Interviewer: The starting design is a nanobody against a DUF2185 domain-containing protein from Bacillota, with each chain numbered sequentially.

Target: MKFPFSDEPNTATIVCCHVLEKNEPILFASHDEDDGMWQFLCGHTHETDEARIISLLAAFEIDPSIGELKDMPCGYYATRESIEDHWIVNKIHSNEGDLNE

Nanobody: EVQLVESGGGVVQPGRSLRLSCAASGFTLSNYPIHWVRQAPGKGLEWIGNIDTGGGADYNPSLKSLVTISRDDSTNTLYLQMNSLRAEDTAIYYCARAKLRSVSSLGREYRNYWGKGTLVTVSS

Co-folded model of the target and the binder:
Amino acid sequence: MKFPFSDEPNTATIVCCHVLEKNEPILFASHDEDDGMWQFLCGHTHETDEARIISLLAAFEIDPSIGELKDMPCGYYATRESIEDHWIVNKIHSNEGDLNE
Amino acid sequence: EVQLVESGGGVVQPGRSLRLSCAASGFTLSNYPIHWVRQAPGKGLEWIGNIDTGGGADYNPSLKSLVTISRDDSTNTLYLQMNSLRAEDTAIYYCARAKLRSVSSLGREYRNYWGKGTLVTVSS
Repeated sequence: MKFPFSDEPNTATIVCCHVLEKNEPILFASHDEDDGMWQFLCGHTHETDEARIISLLAAFEIDPSIGELKDMPCGYYATRESIEDHWIVNKIHSNEGDLNE
Repeated sequence: EVQLVESGGGVVQPGRSLRLSCAASGFTLSNYPIHWVRQAPGKGLEWIGNIDTGGGADYNPSLKSLVTISRDDSTNTLYLQMNSLRAEDTAIYYCARAKLRSVSSLGREYRNYWGKGTLVTVSS
């Protein structure tokens, strides 16, 4: 697969250890308005020590279907129920809760 | 203000060991998970490992036999010990304070903090 994002391939990206180390599917994505980073997480509840930092290219190589989100602007997130489902994209609103603990 | 400053890089021969430091100011290291990452010339960022608030470390499985992460709370400094260095370990090494977003958590101010890195060159 050709890398589809307009971001640099080495853009810092957060994944959970479940995605990186346990082959859990990516079910949540966000494109952060404050720093331009991407996050790709499984469907579980997460603790702060479960974060890992990889390149956006490495995240794409784990699951190329995140490339469907290439045009998702900063300030948006996406969810899906399984890797076979389409992404549902929503705008992040500043007063809807915390992004991390 | 929050800062992370890496040091200890330099030129080292293959097979040797090297310890890198990450000095934190403006926050207490033991209150946040802190990561080591690296970038070799022409390559992407590679996660090395982290240390959690309780002092437990997790490592990239491909590197865990070669690296150790530790923290000195009295000096607010994080360390990366690297052993049996190889040419492929040539990279800029960074420490970082990262965030994690849960599926149900949205819309809060947060910051990621990175150092500017320290270069390690493994060369005969």

How does it sit?

Designer: The binder's framework covers target A12 and I53, CDR1 and CDR2 meet the stretch around target D49, and CDR3 reaches target F28, D32 and Q39. Every structure and outcome here is a computed prediction, with no laboratory measurement behind it.

Interviewer: The first step is the binder substitution L100->V. The leucine rests against target H46, E50 and A51. Does the variant retain, exceed or fall short of the starting design's predicted binding?

Designer: It retains it. Valine touches target L41, H46 and A51, so a smaller hydrophobic residue seems adequate. A tie leaves the starting design as the current lead.

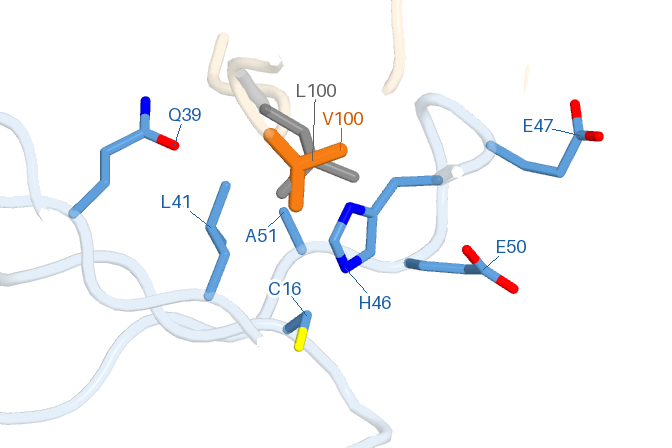
L100->V near target L41, H46 and A51, with the old side chain gray, the new orange and target residues blue. Throughout, dashed lines are the polar contacts of just the one model drawn; only those that persist from model to model count as bonds in the text.

Interviewer: R101->W replaces an arginine that contacts target F28, salt-bridges target D32 and bonds through its backbone to target Q39. True or false: predicted binding stays about equal?

Designer: False; it is worse. No reliable pose emerges, though losing the salt bridge is a plausible cause.

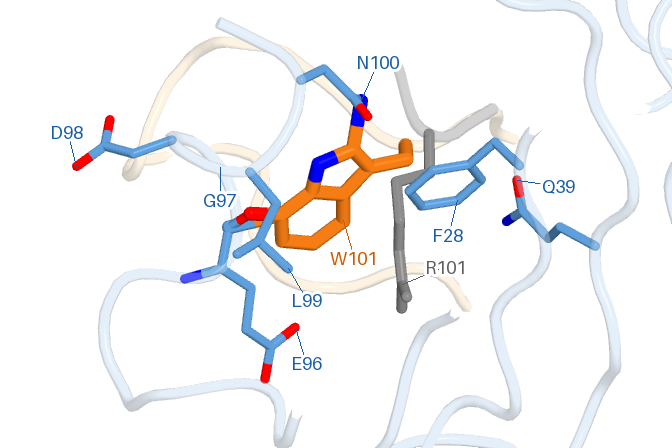
R101->W near target F28 and Q39.

Interviewer: Binder H35 touches target A51 and I53, while binder R108 meets target D98 and E101. What happens to modelled affinity with H35->V/R108->Y?

Designer: It falls. The variant's placement is uncertain, and neither substitution can be blamed alone.

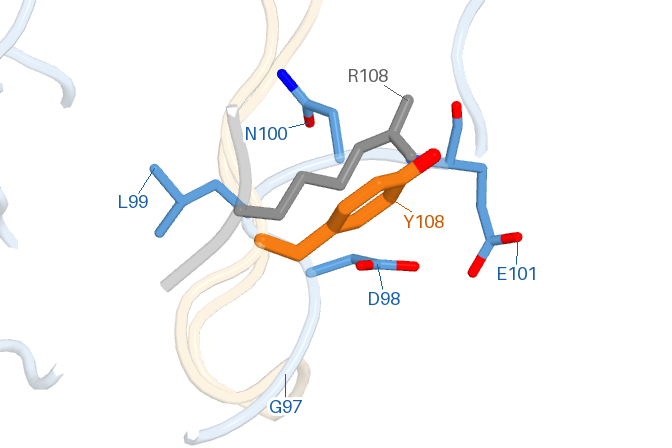
R108->Y laid onto the earlier pose, near target D98 and E101.

Interviewer: G107->N changes a glycine that grazes target residues I92 through G97. Does it match, exceed or trail the current lead's predicted binding?

Designer: It matches it. Asparagine meets target S94, and the shifted binder gains contact with target M37 but loses hydrogen bonds to target N10, perhaps an even trade.

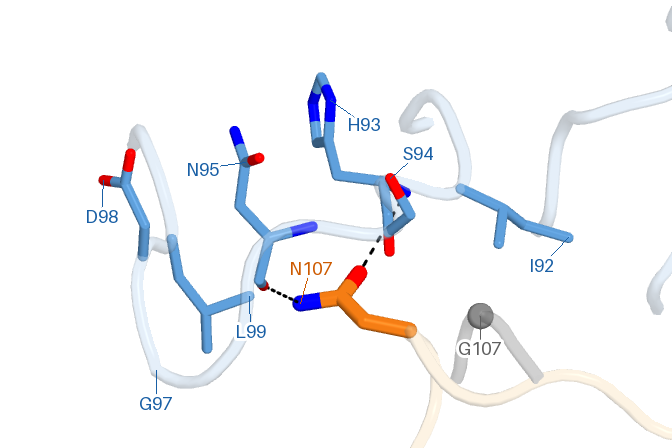
G107->N near target S94 and N95.

Interviewer: In S102->T/Y110->L, the serine brushes target L99 and the tyrosine lies against target D32. Is it true that expected binding is about equal?

Designer: True. Threonine skims target F28 and H46, and leucine finds no steady partner, suggesting neither original side chain is essential.

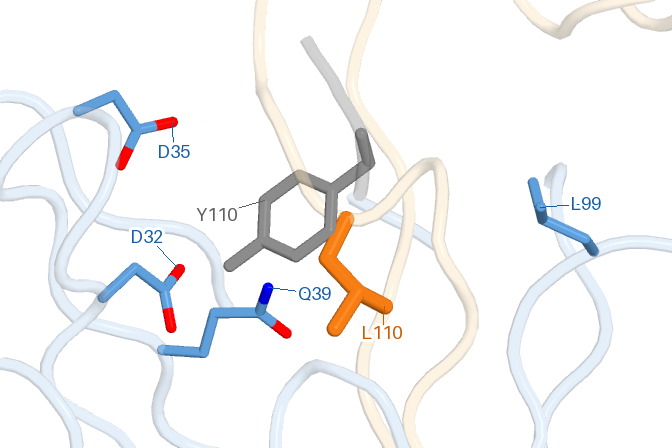
Y110->L near target D32 and Q39.

Interviewer: L100->T/N112->R replaces the leucine beside target H46 and an asparagine that bonds to target D35 and touches target M37. What does predicted affinity do?

Designer: It drops, with no dependable pose. Polarity at a hydrophobic contact could be responsible, as could losing the asparagine's hydrogen bond.

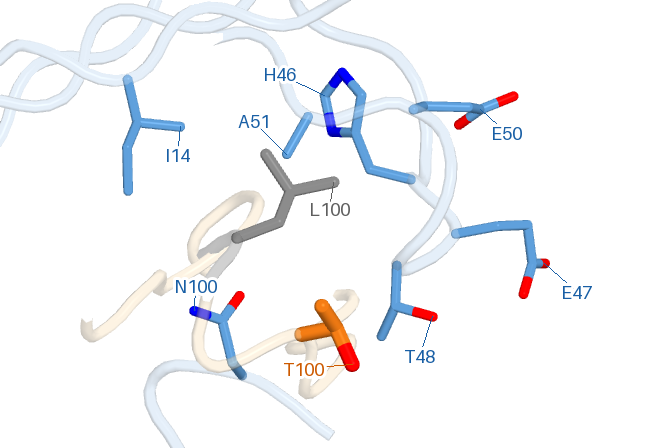
L100->T laid onto the earlier pose, near target H46 and A51.

Interviewer: Binder D52 presses against the like-charged target D49, and binder S105 touches target D98. Does D52->L/S105->N keep, improve or weaken modelled binding?

Designer: It keeps it. Neither new residue makes much contact. Any relief from repulsion may be offset as the pose shifts, breaking the bonds to target N10 and bringing binder D58 near another acid, target E21.

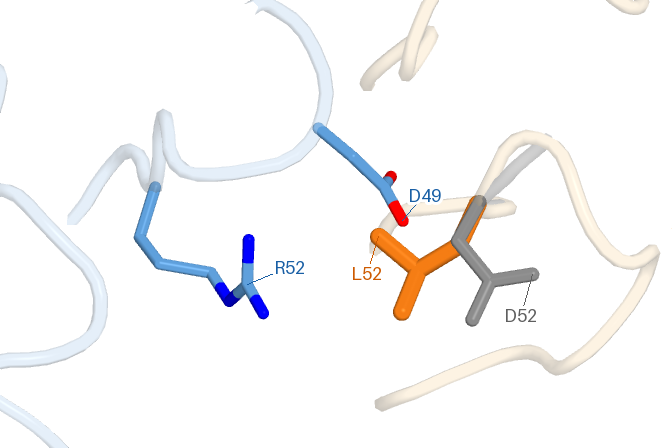
D52->L near target D49 and R52, with the old binder laid onto the new pose.

Interviewer: P33->G/Y110->G removes a proline lying on target T48 and D49, plus the tyrosine on target D32. Predicted binding is about equal: true or false?

Designer: True. Neither glycine holds a contact, but the binder shifts and adds packing on target Q39 and M37, which may compensate.

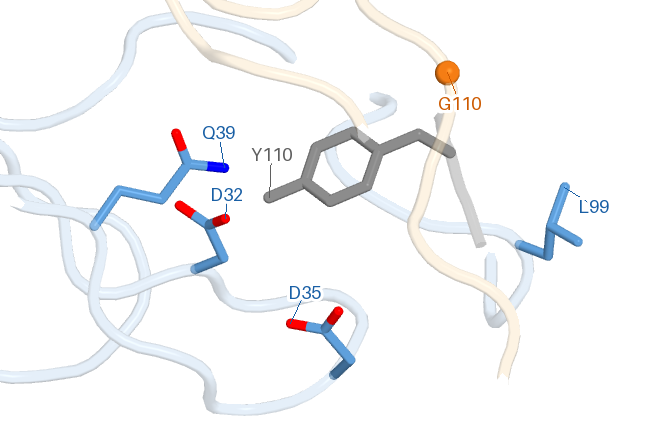
Y110->G near target D32 and D35.

Interviewer: P33->T/R108->D changes that same proline, and the arginine contacting target D98 and E101. What happens to computed affinity?

Designer: It rises sharply, making this the current lead. In a shifted pose, threonine hydrogen-bonds to target T48, while aspartate has no steady partner. The hydroxyl offers a bond that proline cannot, but the credit belongs to the pair.

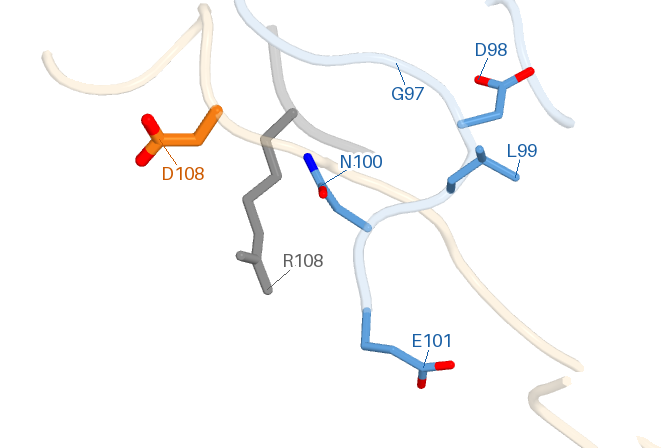
R108->D near target D98 and E101.

Interviewer: H35->M replaces the histidine on target A51 and I53. Does it retain, exceed or fall short of the current lead's predicted binding?

Designer: It falls short. Methionine reaches target M37 and I53, but the pose moves, parting binder T33 from target T48 and binder V37 from target I53. Histidine probably helps seat this face.

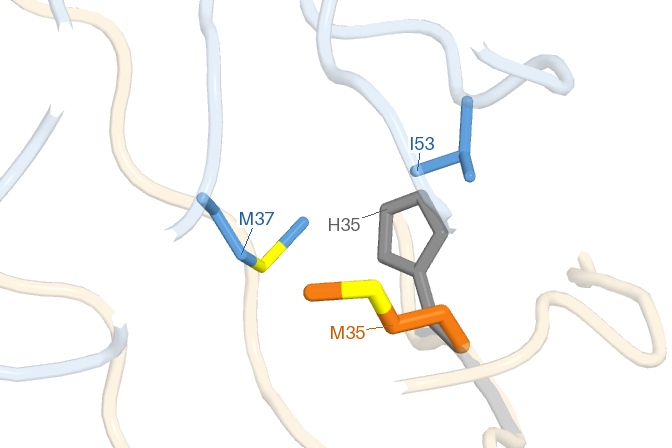
H35->M near target M37 and I53, with the old binder laid onto the new pose.

Interviewer: H35->I/V103->Y changes that histidine and a valine touching target F28. True or false: modelled binding is about the same?

Designer: False; it is far worse. Isoleucine touches target I53 and tyrosine meets target F28 and T79, but the binder moves and loses bonds to target T48 and N10. That again suggests a seating role for histidine, though tyrosine's bulk may contribute.

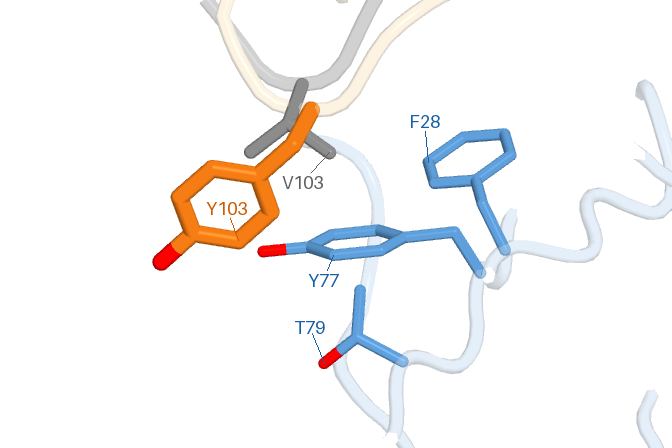
V103->Y near target F28, Y77 and T79.

Interviewer: Binder F27 has no stable target contact, and binder A96 just reaches target I53. How does predicted affinity respond to F27->R/A96->Y?

Designer: It falls steeply. Arginine stays unengaged, while tyrosine bonds to target D35 and lies against target M37 and I53. Bonds to target N10 and A51 disappear, so the ring may be gaining its contacts at its neighbours' expense, or the arginine may unsettle CDR1.

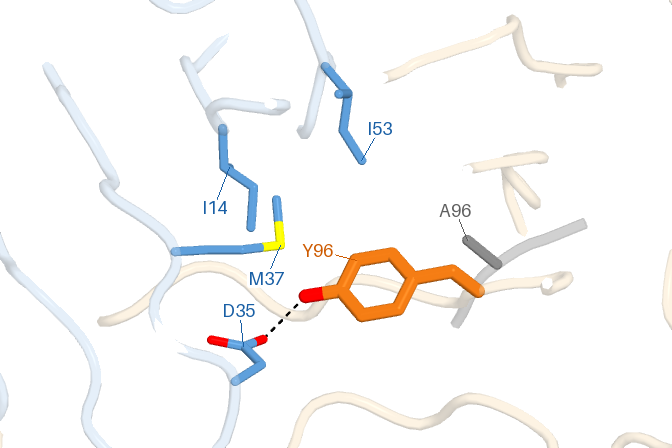
A96->Y near target D35, M37 and I53.

Interviewer: Binder G107 now shares a backbone hydrogen bond with target N95, and binder R111 salt-bridges target D34. Does G107->L/R111->Y match, beat or trail the current lead's expected binding?

Designer: It trails by a wide margin. Leucine touches target E96 and tyrosine only grazes target D34. Losing both original interactions, along with bonds to target N10 and A51, likely explains it.

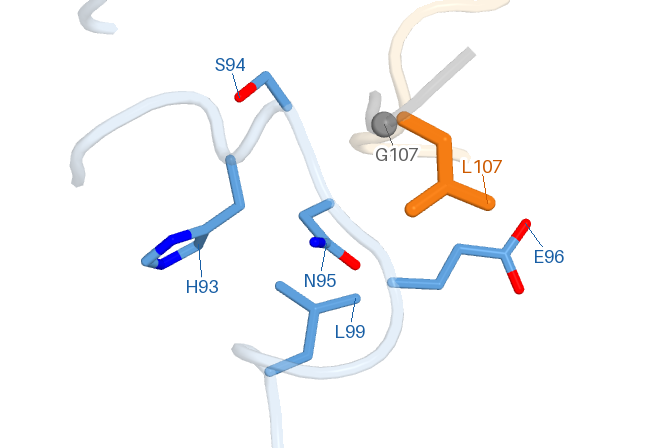
G107->L near target N95 and E96.

Interviewer: In L100->I/E109->D, the leucine now sits among target C16, L41, H46, E50 and A51, and the glutamate near the acidic target D34 and E96. Is predicted binding about equal?

Designer: No, it is better, and this becomes the current lead. Isoleucine keeps those contacts except target E50, and aspartate stays near only target D34. Binder R101 gains a bond to target S30, while binder Y110 loses contacts. A better hydrophobic fit or less repulsion from the shorter acid could explain the gain.

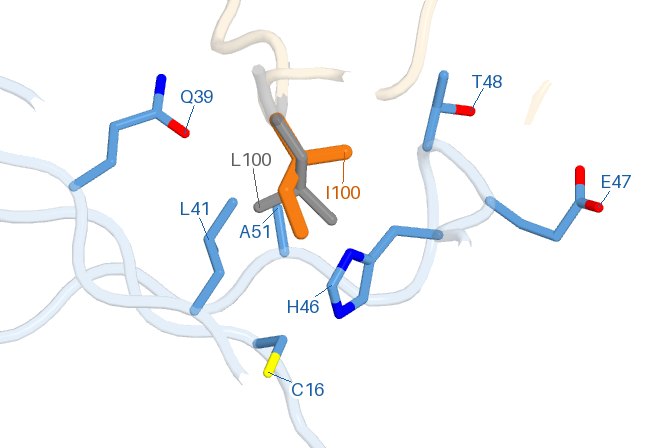
L100->I near target C16, L41, H46 and A51.

Interviewer: K99->L replaces a lysine whose backbone bonds to target Q39. What happens to modelled affinity?

Designer: It falls. The backbone bond survives, and the contacts don't explain the loss.

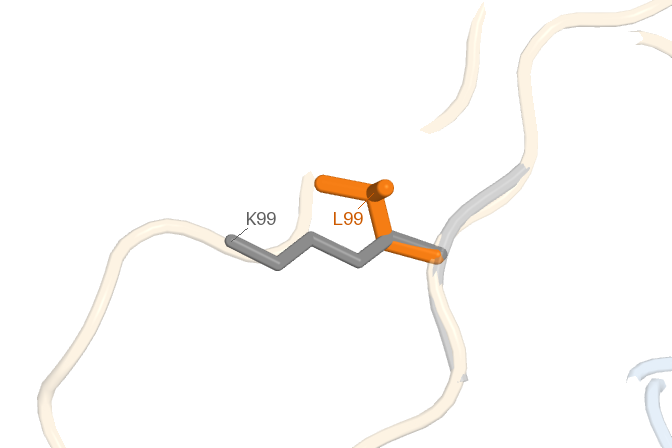
K99->L, with no target residue close enough to draw.

Interviewer: D58->N changes an aspartate that salt-bridges target R52 but lies near target D49. Does it retain, exceed or fall short of the current lead's predicted binding?

Designer: It exceeds it and becomes the current lead. Asparagine only brushes both residues, so removing the repulsion seems worth more than keeping the salt bridge.

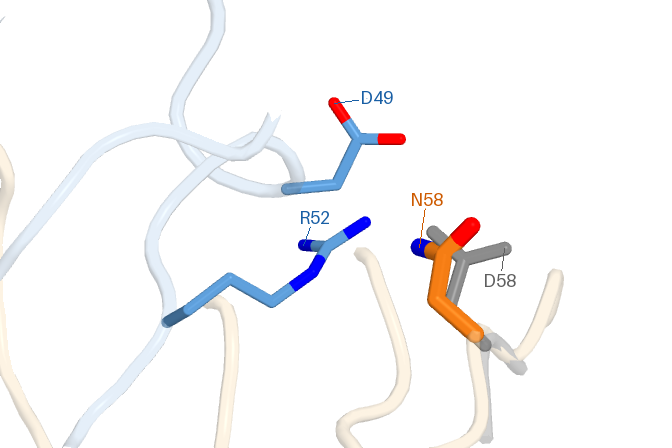
D58->N near target D49 and R52.

Interviewer: K99->I/G107->L replaces residues whose backbones bond to target Q39 and N95, respectively. True or false: computed binding is about equal?

Designer: False; it is worse. Isoleucine keeps its bond, while leucine loses steady contact. That loss may matter, but replacing the lysine alone also hurts.

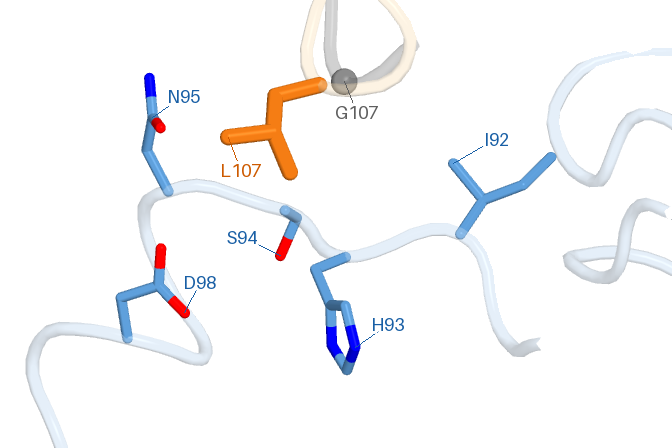
G107->L near target S94 and N95.

Interviewer: Which design is best overall?

Designer: The one carrying P33->T/D58->N/L100->I/R108->D/E109->D. It is predicted to bind far better than the start, with a confidently modelled interface.

Its sequence: EVQLVESGGGVVQPGRSLRLSCAASGFTLSNYTIHWVRQAPGKGLEWIGNIDTGGGANYNPSLKSLVTISRDDSTNTLYLQMNSLRAEDTAIYYCARAKIRSVSSLGDDYRNYWGKGTLVTVSS

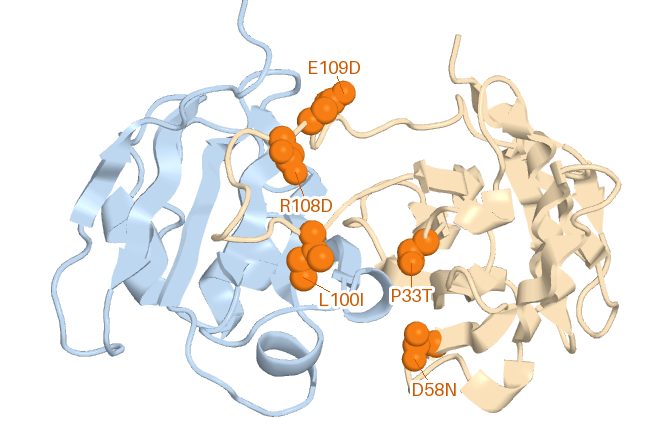
The final complex, with the target pale blue, the binder pale orange and changed side chains as orange spheres.

Interviewer: What does this target want from a binder?

Designer: The predictions favor a hydrophobic framework face, with binder V37, W47 and W114 on target I53 and histidine kept at 35. In CDR3, they favor a branched hydrophobic residue at 100 against target C16 and L41, and arginine at 101 reaching target S30 and D32. Polar links surround these: binder T33 to target T48, binder R111 to target D34, and binder N112 to target D35. Neutral asparagine suits binder position 58, near target D49. Binder T33 with D108, which ends up bonded to target N95, and binder I100 with D109 are supported only as pairs.

The predictions argue against hydrophobic replacements for binder H35, K99 or R101. Less certainly, because the evidence comes from paired substitutions, they disfavor tyrosine at 96 and leucine at 107. A new contact seems to be worth little if it unseats the hydrogen bonds already there.